A nanobody against the Barnesiella lipoprotein GldH

The target is GldH, a gliding motility-associated lipoprotein from Barnesiella, and the binder is a nanobody.

Target sequence: MKKTGLLIGLAVVGLGSICSCRQTDVYNEFNTLPRNGWFKRDVQRFTPESPDSTGRYDLYLTLRHNGDYAYRNLWLFVSYTGADGEQKTDTVNCELADEFGRWSGGGWGSYYQQELLLDDCFRFVGKEQVVTIQQAMRDDRIRGISDVGIRIAPHTEP

Starting nanobody: QVQLVESGGGLVQPGGSLRLSCVASGFTIIFAAINWFRQAPGKEREFVAGVPPLDGEPYYADSVKGRFTVSRDDAKNTVYLQMNSLKPEDTGVYYCKRSGLTESGDLWGQGTQVTVSS

The predicted pose of the binder on its target:
């Protein structure tokens, strides 16, 4: 986590500082994609370690892209090894822009960040969990996606 | 219609070999995780081997490692399970499965019987 998800109150001004802090994420990592583009065969791997506490987790896909990305959406294959070695996968459609081409993610500078809940009943199986993300567009190479990531946080009651 | 159909099961002697096929219809296997499971009489269904999408490395249950090989032929939309050095404990119904991240994404085949007996 680049920033701790705590609300910080400053005694001088007496105001609680509101930040988009995450609770106690157990994993939050991005992989930076190559400058020359993201090739379909360039599978991104993430290796979260199982936390000490067991339980139910929320698994999120995270992305950063710039305004040069050519499409409104990004199709991804997400996979991980489940219990006993079973290989699991899904095709995820990330809507990055609306029908008018307006970017949906939060922007800063020339970048936009977006998050998508993949599984709100995620459970770690074994000591290590490998999660992979692969671009599933028609093009062998896509440009404009700068980072792709996985965030895992304890599930909280709605 | 989206389905998986297994074939190639049969009766074989201990030490023998069989090759199972899993043919997919209604979707391409190149973008899917395909797994083999088996169920022996009176036992729970267990994972045998699986192949991730594209060029991912196959994964094997410890009980079959070194004896079984899973492979895919994307042109035929088929996954194979080559079973060598078969033992009586390999007997069971073998199922092909496309596994989603959750159960709602799962697709099972109907199964093919493998019997290893003298």
């Amino acid at each position: 986590m680049k920033k701790t998800g705590l609300l910080i109150g400053l005694a001088v001004v007496g105001l609680g500082s509101i930040c988009s802090c995450r609770q106690t994420d157990v994993y939050n990592e991005f992989n930076t994609l190559p400058r020359n583009g993201w090739f379909k065969r360039d599978v991104q791997r993430f290796t979260p370690e199982s936390p000490d506490s067991t339980g139910r987790y929320d698994l999120y896909l995270t992305l950063r892209h710039n305004g040069d990305y050519a499409y409104r959406n990004l199709w991804l294959f997400v996979s991980y090894t489940g219990a006993d070695g079973e290989q699991k996968t899904d095709t995820v459609n990330c809507e990055l822009a609306d029908e008018f081409g307006r970017w949906s993610g939060g922007g800063w500078g020339s970048y936009y960040q977006q998050e998508l809940l993949l599984d709100d009943c995620f459970r770690f199986v074994g000591k290590e969990q490998v999660v992979t993300i692969q671009q599933a567009m028609r093009d062998d190479r896509i440009r404009g996606i700068s980072d792709v990531g996985i965030r895992i946080a304890p599930h909280t009651e709605p | 219609q989206v389905q998986l159909v297994e074939s190639g099961g049969g009766l074989v002697q201990p030490g023998g070999s069989l090759r199972l096929s899993c043919v997919a219809s209604g979707f391409t296997i190149i973008f899917a995780a395909i797994n083999w499971f088996r169920q022996a009489p009176g036992k729970e269904r267990e994972f045998v081997a699986g192949v991730p999408p594209l060029d991912g490395e196959p994964y094997y249950a410890d009980s079959v490692k070194g004896r079984f090989t899973v492979s895919r032929d994307d042109a035929k939309n088929t996954v194979y399970l080559q079973m060598n050095s078969l033992k009586p404990e390999d007997t069971g119904v073998y199922y092909c499965k496309r596994s989603g991240l959750t159960e709602s994404g799962d697709l099972w085949g109907q199964g093919t019987q493998v019997t290893v007996s003298s």

Numbering runs sequentially along each chain, without an antibody scheme. The site lies mainly on the target's strands from Phe77 to Thr81 and from Gly85 to Val92, with Asp84 in the loop between them. Every structure and outcome here is a model's prediction, and none has been checked by experiment. Each design is built on and compared with the best so far, the working design.

We begin with tyrosine in place of Phe31 in CDR1 and aspartate in place of Ser99 in CDR3. Phe31 rests on target Phe77, while Ser99 hydrogen-bonds to target Glu86, packs against Lys88 and pairs backbones with Thr89. Predicted binding is sharply reduced, and no reliable pose emerges. A carboxylate beside Glu86 could be repelled, but the edits cannot be separated.

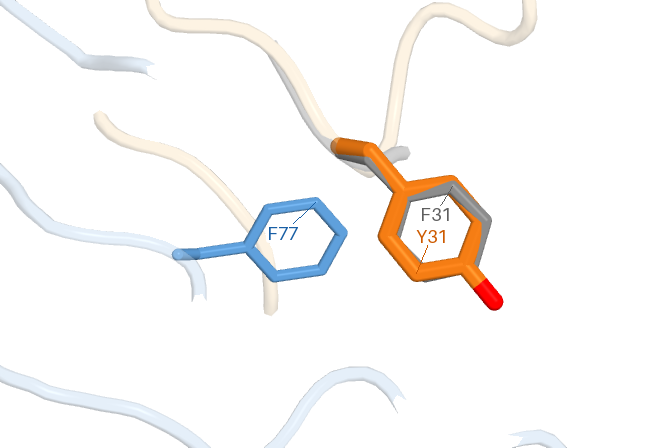
Tyrosine in place of Phe31, overlaid on the earlier pose near target Phe77, with the old side chain gray, the new one orange and target residues blue. Throughout, dashed lines are the polar contacts of just the one model drawn; only those that persist from model to model count as bonds in the text.

Next comes isoleucine in place of Asp55, a CDR2 residue with no lasting target contact. Predicted binding is essentially unchanged. The isoleucine reaches target Val43, but this peripheral contact seems to be worth little.

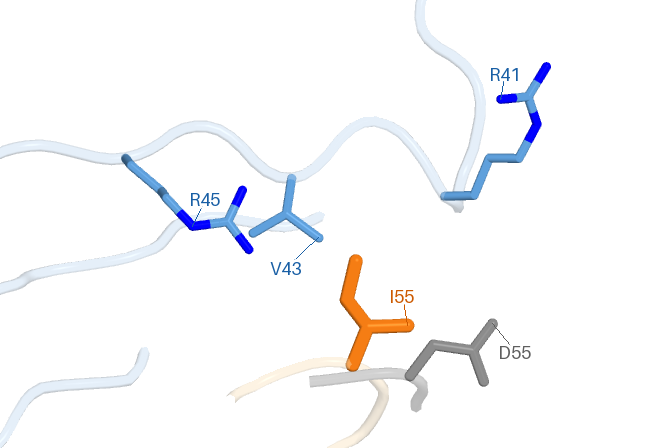
Isoleucine in place of Asp55, with target Arg41, Val43 and Arg45.

Also in CDR2, phenylalanine goes in place of Pro52, which lies against target Gln87. The calculation strongly disfavors it and cannot place the nanobody with confidence. The ring may be too large, or the loop may depend on proline's constrained backbone.

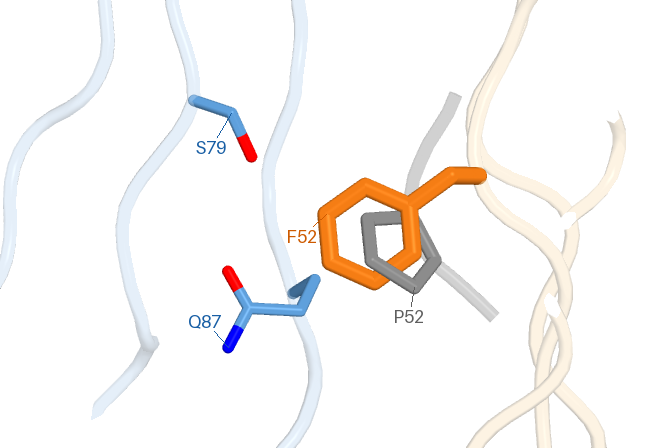
Phenylalanine in place of Pro52, with target Ser79 and Gln87.

In CDR3, lysine goes in place of Gly100, which only grazes target Lys88 and Thr89. Predicted affinity is higher. The lysine packs against target Asp90 and forms a salt bridge with it, while binder Lys97 adds packing to its own bridge with target Glu86. A positive charge beside an acid is the likely benefit. This becomes the working design.

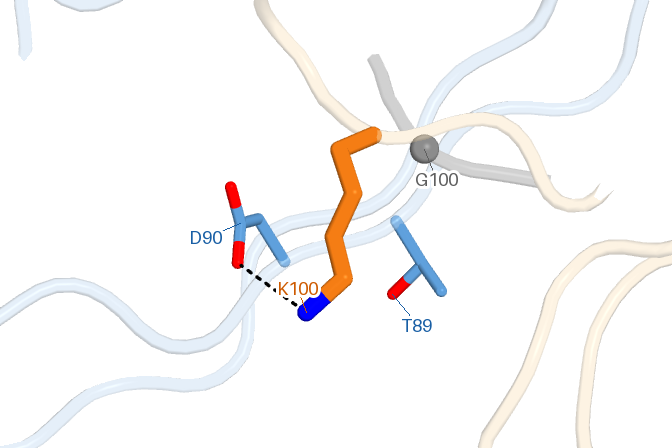
Lysine in place of Gly100, with target Thr89 and Asp90.

The next design has isoleucine in place of both Phe31, now just brushing target Thr89, and Tyr59, which rests on target Gly85. Predicted affinity stays about level. Ile31 meets target Phe77 and Ile59 meets Gln87, so aliphatic packing may stand in for the rings, though opposing effects could cancel. Neither edit is kept.

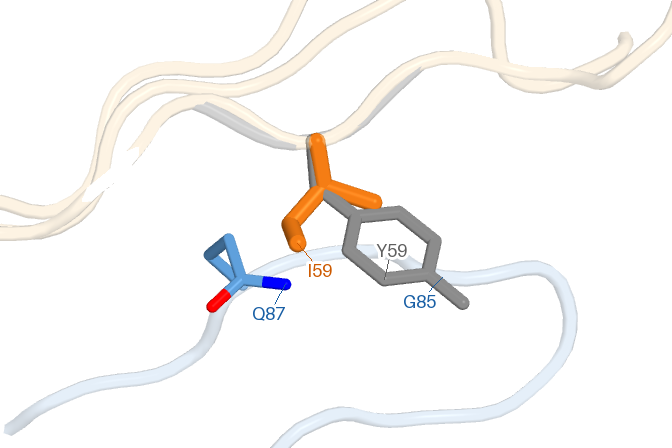
Isoleucine in place of Tyr59, with target Gly85 and Gln87 and the old binder overlaid on the new pose.

Glutamine in place of Ser99 changes the residue that bonds to target Glu86 and the Thr89 backbone. It is predicted to impair binding severely, leaving no dependable pose. Glutamine can still make hydrogen bonds, so the trouble is probably its size, where the backbones run so close together.

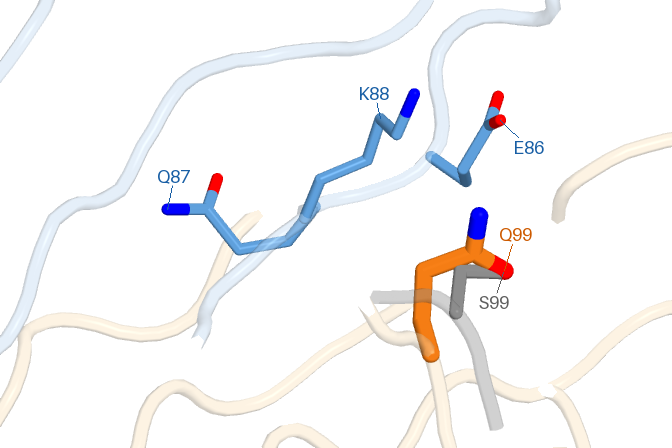
Glutamine in place of Ser99, with target Glu86, Gln87 and Lys88.

Tyrosine in place of that same Ser99 is paired with asparagine in place of Leu101, which nestles among target Val78, Tyr80, Lys88, Thr89, Asp90 and Leu118. Predicted affinity is far lower, and the pose is unresolved. Crowding at 99 or a polar amide on a largely hydrophobic patch could each be responsible.

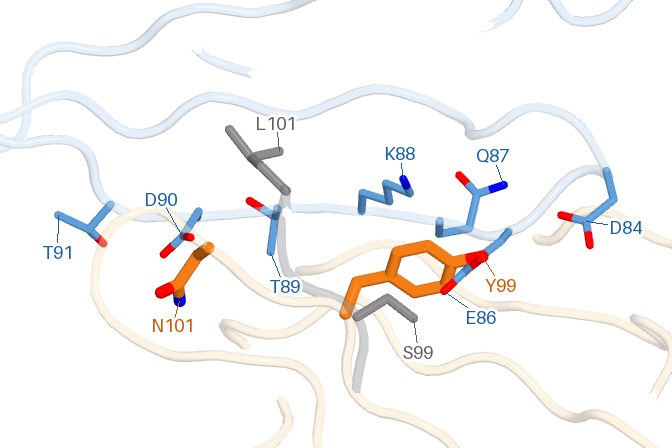
Tyrosine in place of Ser99 and asparagine in place of Leu101, overlaid on the earlier pose, with target Asp84 and Glu86 through Thr91.

Glycine in place of Leu101 removes the side chain from that patch around target Val78, Tyr80 and Leu118. Predicted binding is reduced. Gly101 offers only a backbone hydrogen bond to target Asp90, while binder Lys100 loses its hold on Asp90 and Lys97 its packing on target Glu86. The leucine probably both fills the patch and steadies CDR3.

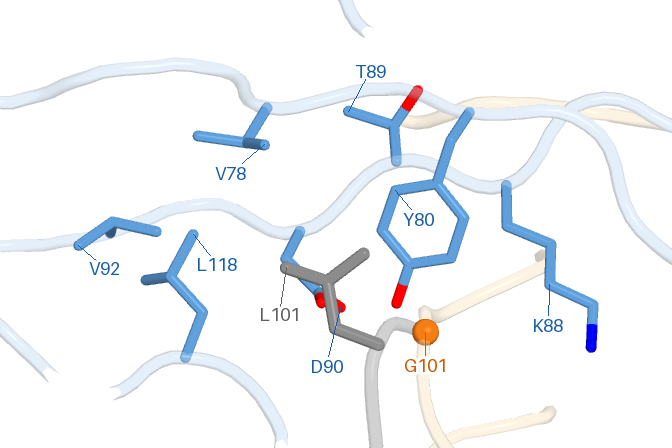
Glycine in place of Leu101, with target Val78, Tyr80, Asp90 and Leu118.

Now leucine goes in place of Lys100, the partner of target Asp90, and alanine in place of Thr102, which skims target Leu118. The pair is disfavored by the calculation. Both new residues make only glancing contact, and binder Leu101 leaves target Val78, although binder Leu54 gains packing on target Gln134. Losing the positive charge is a plausible cause, but the alanine may contribute.

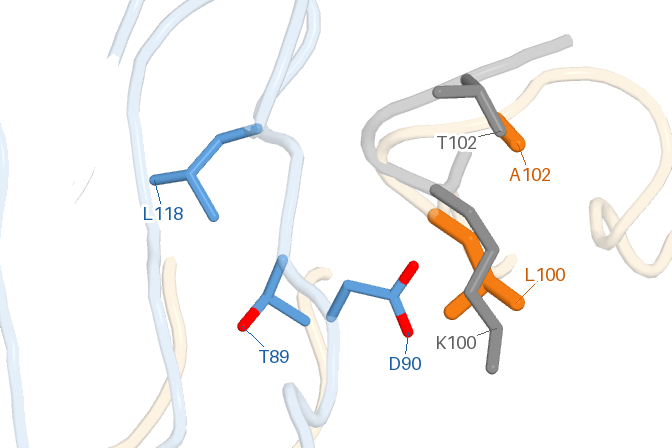
Leucine in place of Lys100 and alanine in place of Thr102, with target Thr89, Asp90 and Leu118.

Threonine in place of Ser99 adds just a methyl group to the residue facing target Glu86, Lys88 and Thr89. Predicted affinity drops steeply. Thr99 keeps all of serine's contacts; elsewhere, binder Leu101 slips off target Val78, and binder Asp106 no longer sits near the like-charged target Glu86. These shifts hardly explain so large a loss, though the branch may strain a tightly fitted loop.

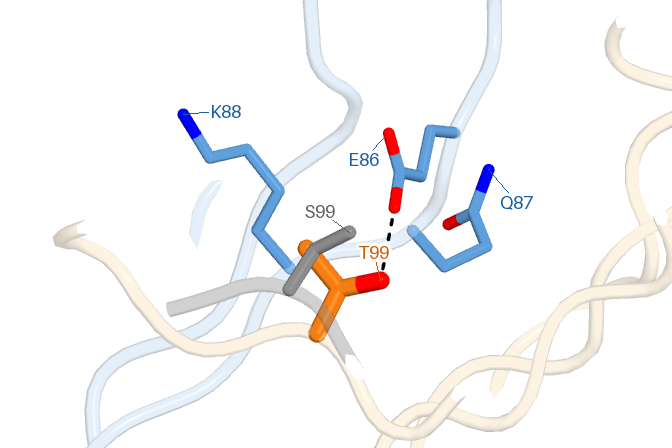
Threonine in place of Ser99, with target Glu86, Gln87 and Lys88.

Valine in place of Leu101 puts a shorter, branched side chain against target Val78, Tyr80 and Leu118. This is predicted to impair binding greatly. Val101 touches target Tyr80, Asp90 and Asp119 and makes backbone hydrogen bonds, but misses Val78 and Leu118, and binder Lys100 loses its salt bridge. Since glycine costs less, lost bulk cannot be the whole story; branching next to the backbone may distort the loop.

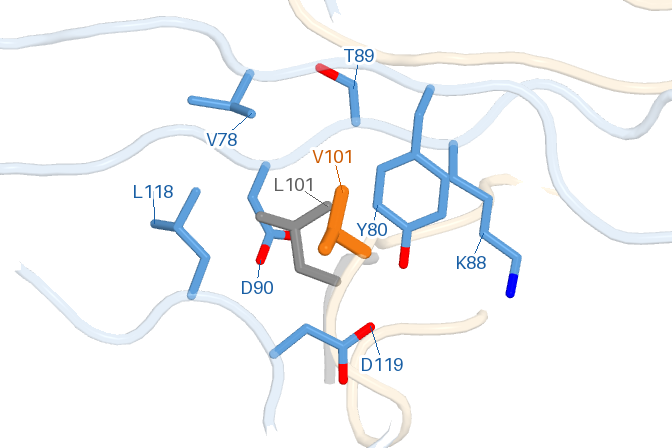
Valine in place of Leu101, with target Val78, Tyr80, Asp90, Leu118 and Asp119.

Back in CDR2, threonine goes in place of Leu54, which lightly touches target Gln134. The calculation shows no real preference. Thr54 has no persistent contact, suggesting that the leucine adds little here, and the working design stands.

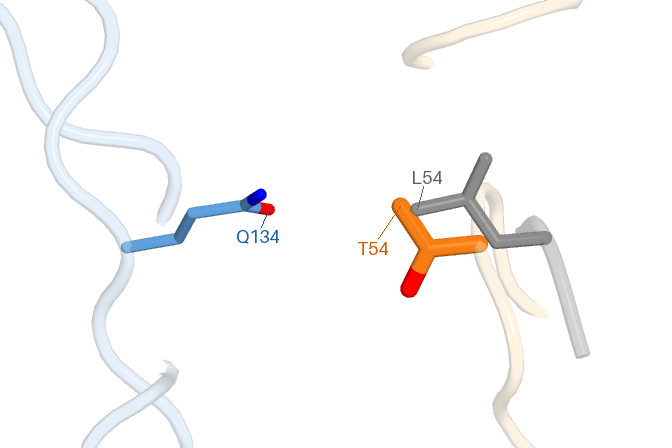
Threonine in place of Leu54, with target Gln134.

Another design combines tyrosine in place of Ala33, a CDR1 residue lying against target Gln87, Lys88 and Thr89, with arginine in place of Ser99, beside target Glu86. Predicted binding is much reduced, with no trustworthy pose. Arginine could in principle pair with Glu86, but both edits add bulk close to the strand, and either might obstruct it.

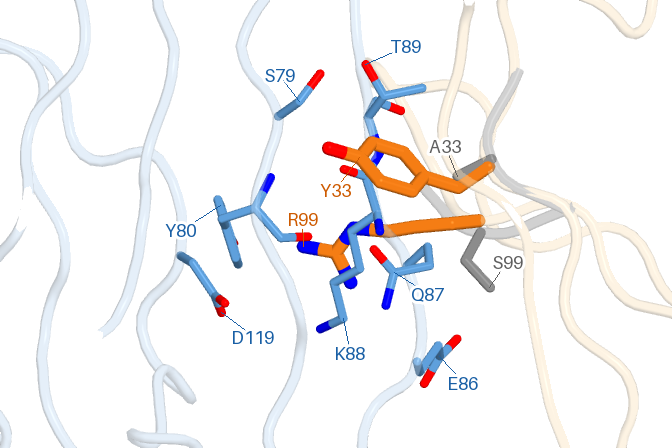
Tyrosine in place of Ala33 and arginine in place of Ser99, overlaid on the earlier pose, with target Tyr80 and Glu86 through Thr89.

Then come glycine in place of Pro53, which packs on target Thr89 from CDR2, and arginine in place of Glu103, a CDR3 residue with no stable contact. Together they are predicted to improve binding. The Gly53 backbone hydrogen-bonds to Thr89 and binder Tyr59 gains target Thr81, while binder Leu101 gives up target Lys88 and Thr89. Arg103 finds no steady partner. A more flexible CDR2 or a more positive charge near this acidic site could be responsible, and both edits pass into the working design.

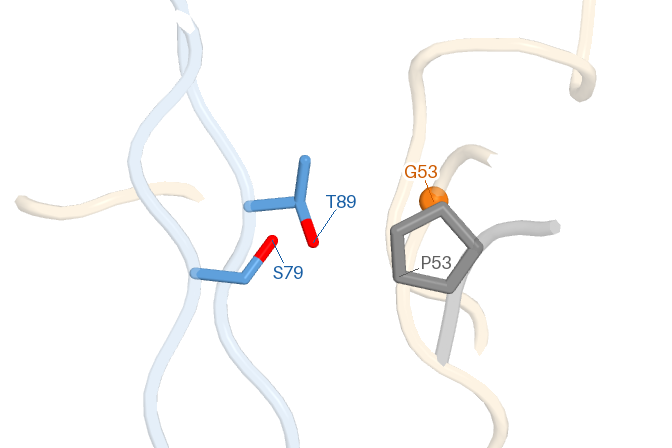
Glycine in place of Pro53, with target Ser79 and Thr89.

Arginine goes in place of both Ile30, which has no regular contact, and Lys100, bridged to target Asp90. Predicted binding is about the same. Arg30 stays unengaged, and Arg100 packs on Asp90 without a salt bridge, so a long cationic side chain nearby may be enough. Neither edit is carried forward.

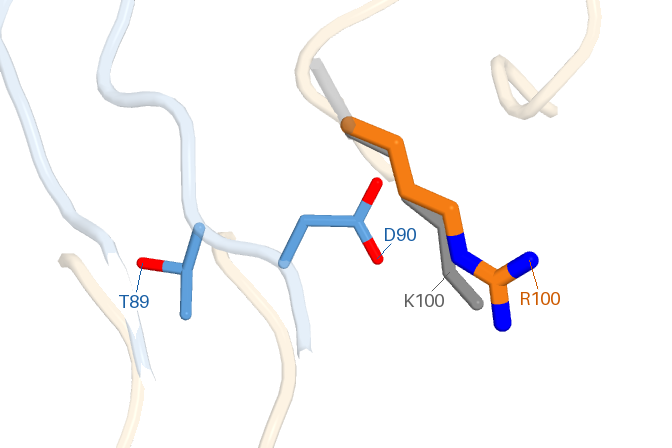
Arginine in place of Lys100, with target Thr89 and Asp90.

Tyrosine in place of Ala33, against target Gln87, Lys88 and Thr89, now appears alone. It is heavily disfavored by the calculation, and no convincing pose is found. This edit is therefore damaging by itself, most likely because the ring takes up space the target strand needs.

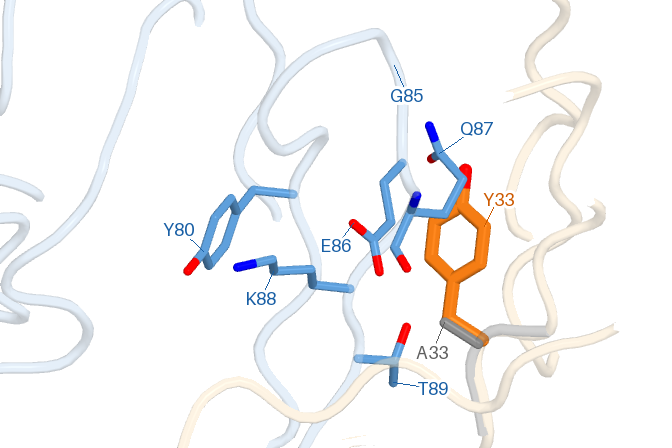
Tyrosine in place of Ala33, overlaid on the earlier pose, with target Tyr80 and Gly85 through Thr89.

Isoleucine in place of Phe31, currently on target Phe77, returns with threonine in place of Val51, at the fringe of target Gln87. Predicted binding is improved. Each new residue keeps its predecessor's contact, and the backbone hydrogen bond to target Thr89 moves from binder Gly53 to Pro52. CDR2 may settle differently, but the contacts do not really explain the gain, and neither edit is isolated. Both join the working design.

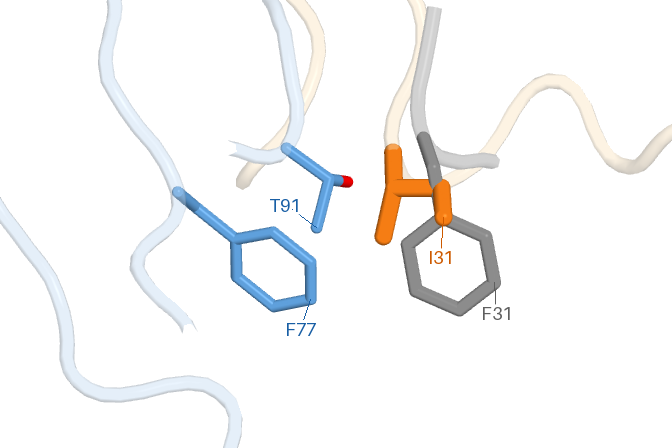
Isoleucine in place of Phe31, with target Phe77 and Thr91.

Isoleucine also goes in place of Pro52, which touches target Gln87 and bonds to Thr89, and in place of Leu101, which contacts target Val78, Tyr80, Asp90 and Leu118. Predicted affinity is much lower. Ile52 adds target Ser79 but lacks the Thr89 bond. Ile101 picks up target Thr89 and Asp119 but loses Leu118 and the backbone bond to Asp90. Its branching recalls valine's, though either edit could be to blame.

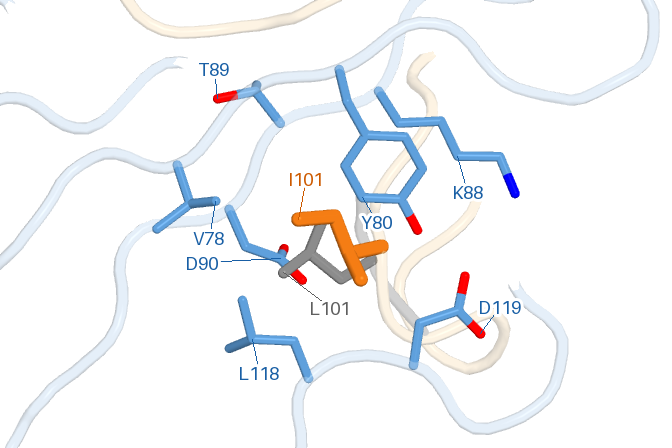
Isoleucine in place of Leu101, with target Val78, Tyr80, Asp90, Leu118 and Asp119.

The best design overall thus carries Ile31, Thr51, Gly53, Lys100 and Arg103. Its predicted affinity is far higher than the starting nanobody's, and its interface is confidently modelled.

Final nanobody: QVQLVESGGGLVQPGGSLRLSCVASGFTIIIAAINWFRQAPGKEREFVAGTPGLDGEPYYADSVKGRFTVSRDDAKNTVYLQMNSLKPEDTGVYYCKRSKLTRSGDLWGQGTQVTVSS

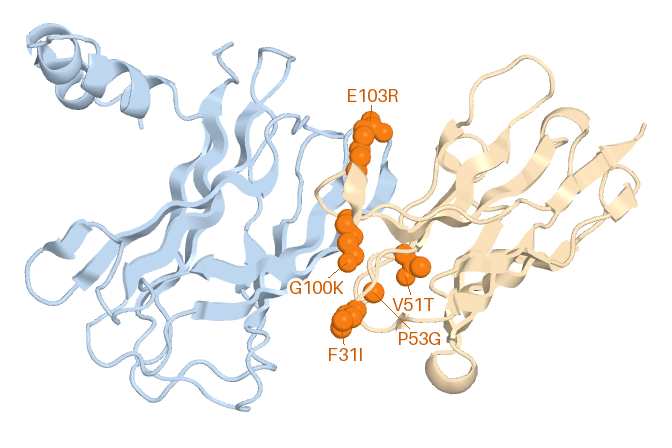
The final complex, with the target pale blue, the binder pale orange and side chains that differ from the start as orange spheres.

The predictions favor a binder that fits closely along the target strand from Glu86 to Asp90. That means small residues at binder positions 33 and 99, alanine and specifically serine, along with proline at 52 and leucine at 101 to reach target Val78, Tyr80 and Leu118. Binder Asn35, Phe37, Phe47 and Lys97, never varied, surround target Glu86 and its neighbors. A long, positive side chain is favored at 100 beside target Asp90, although in the final model it packs there without a salt bridge. Binder position 31 can meet target Phe77 with either phenylalanine or isoleucine, and Gly53 with Arg103, like Ile31 with Thr51, is supported only as a pair. Positions 30, 54 and 55 appear tolerant. The calculation argues against added bulk at 33, 52 or 99, and against shortening Leu101 or branching it near the backbone.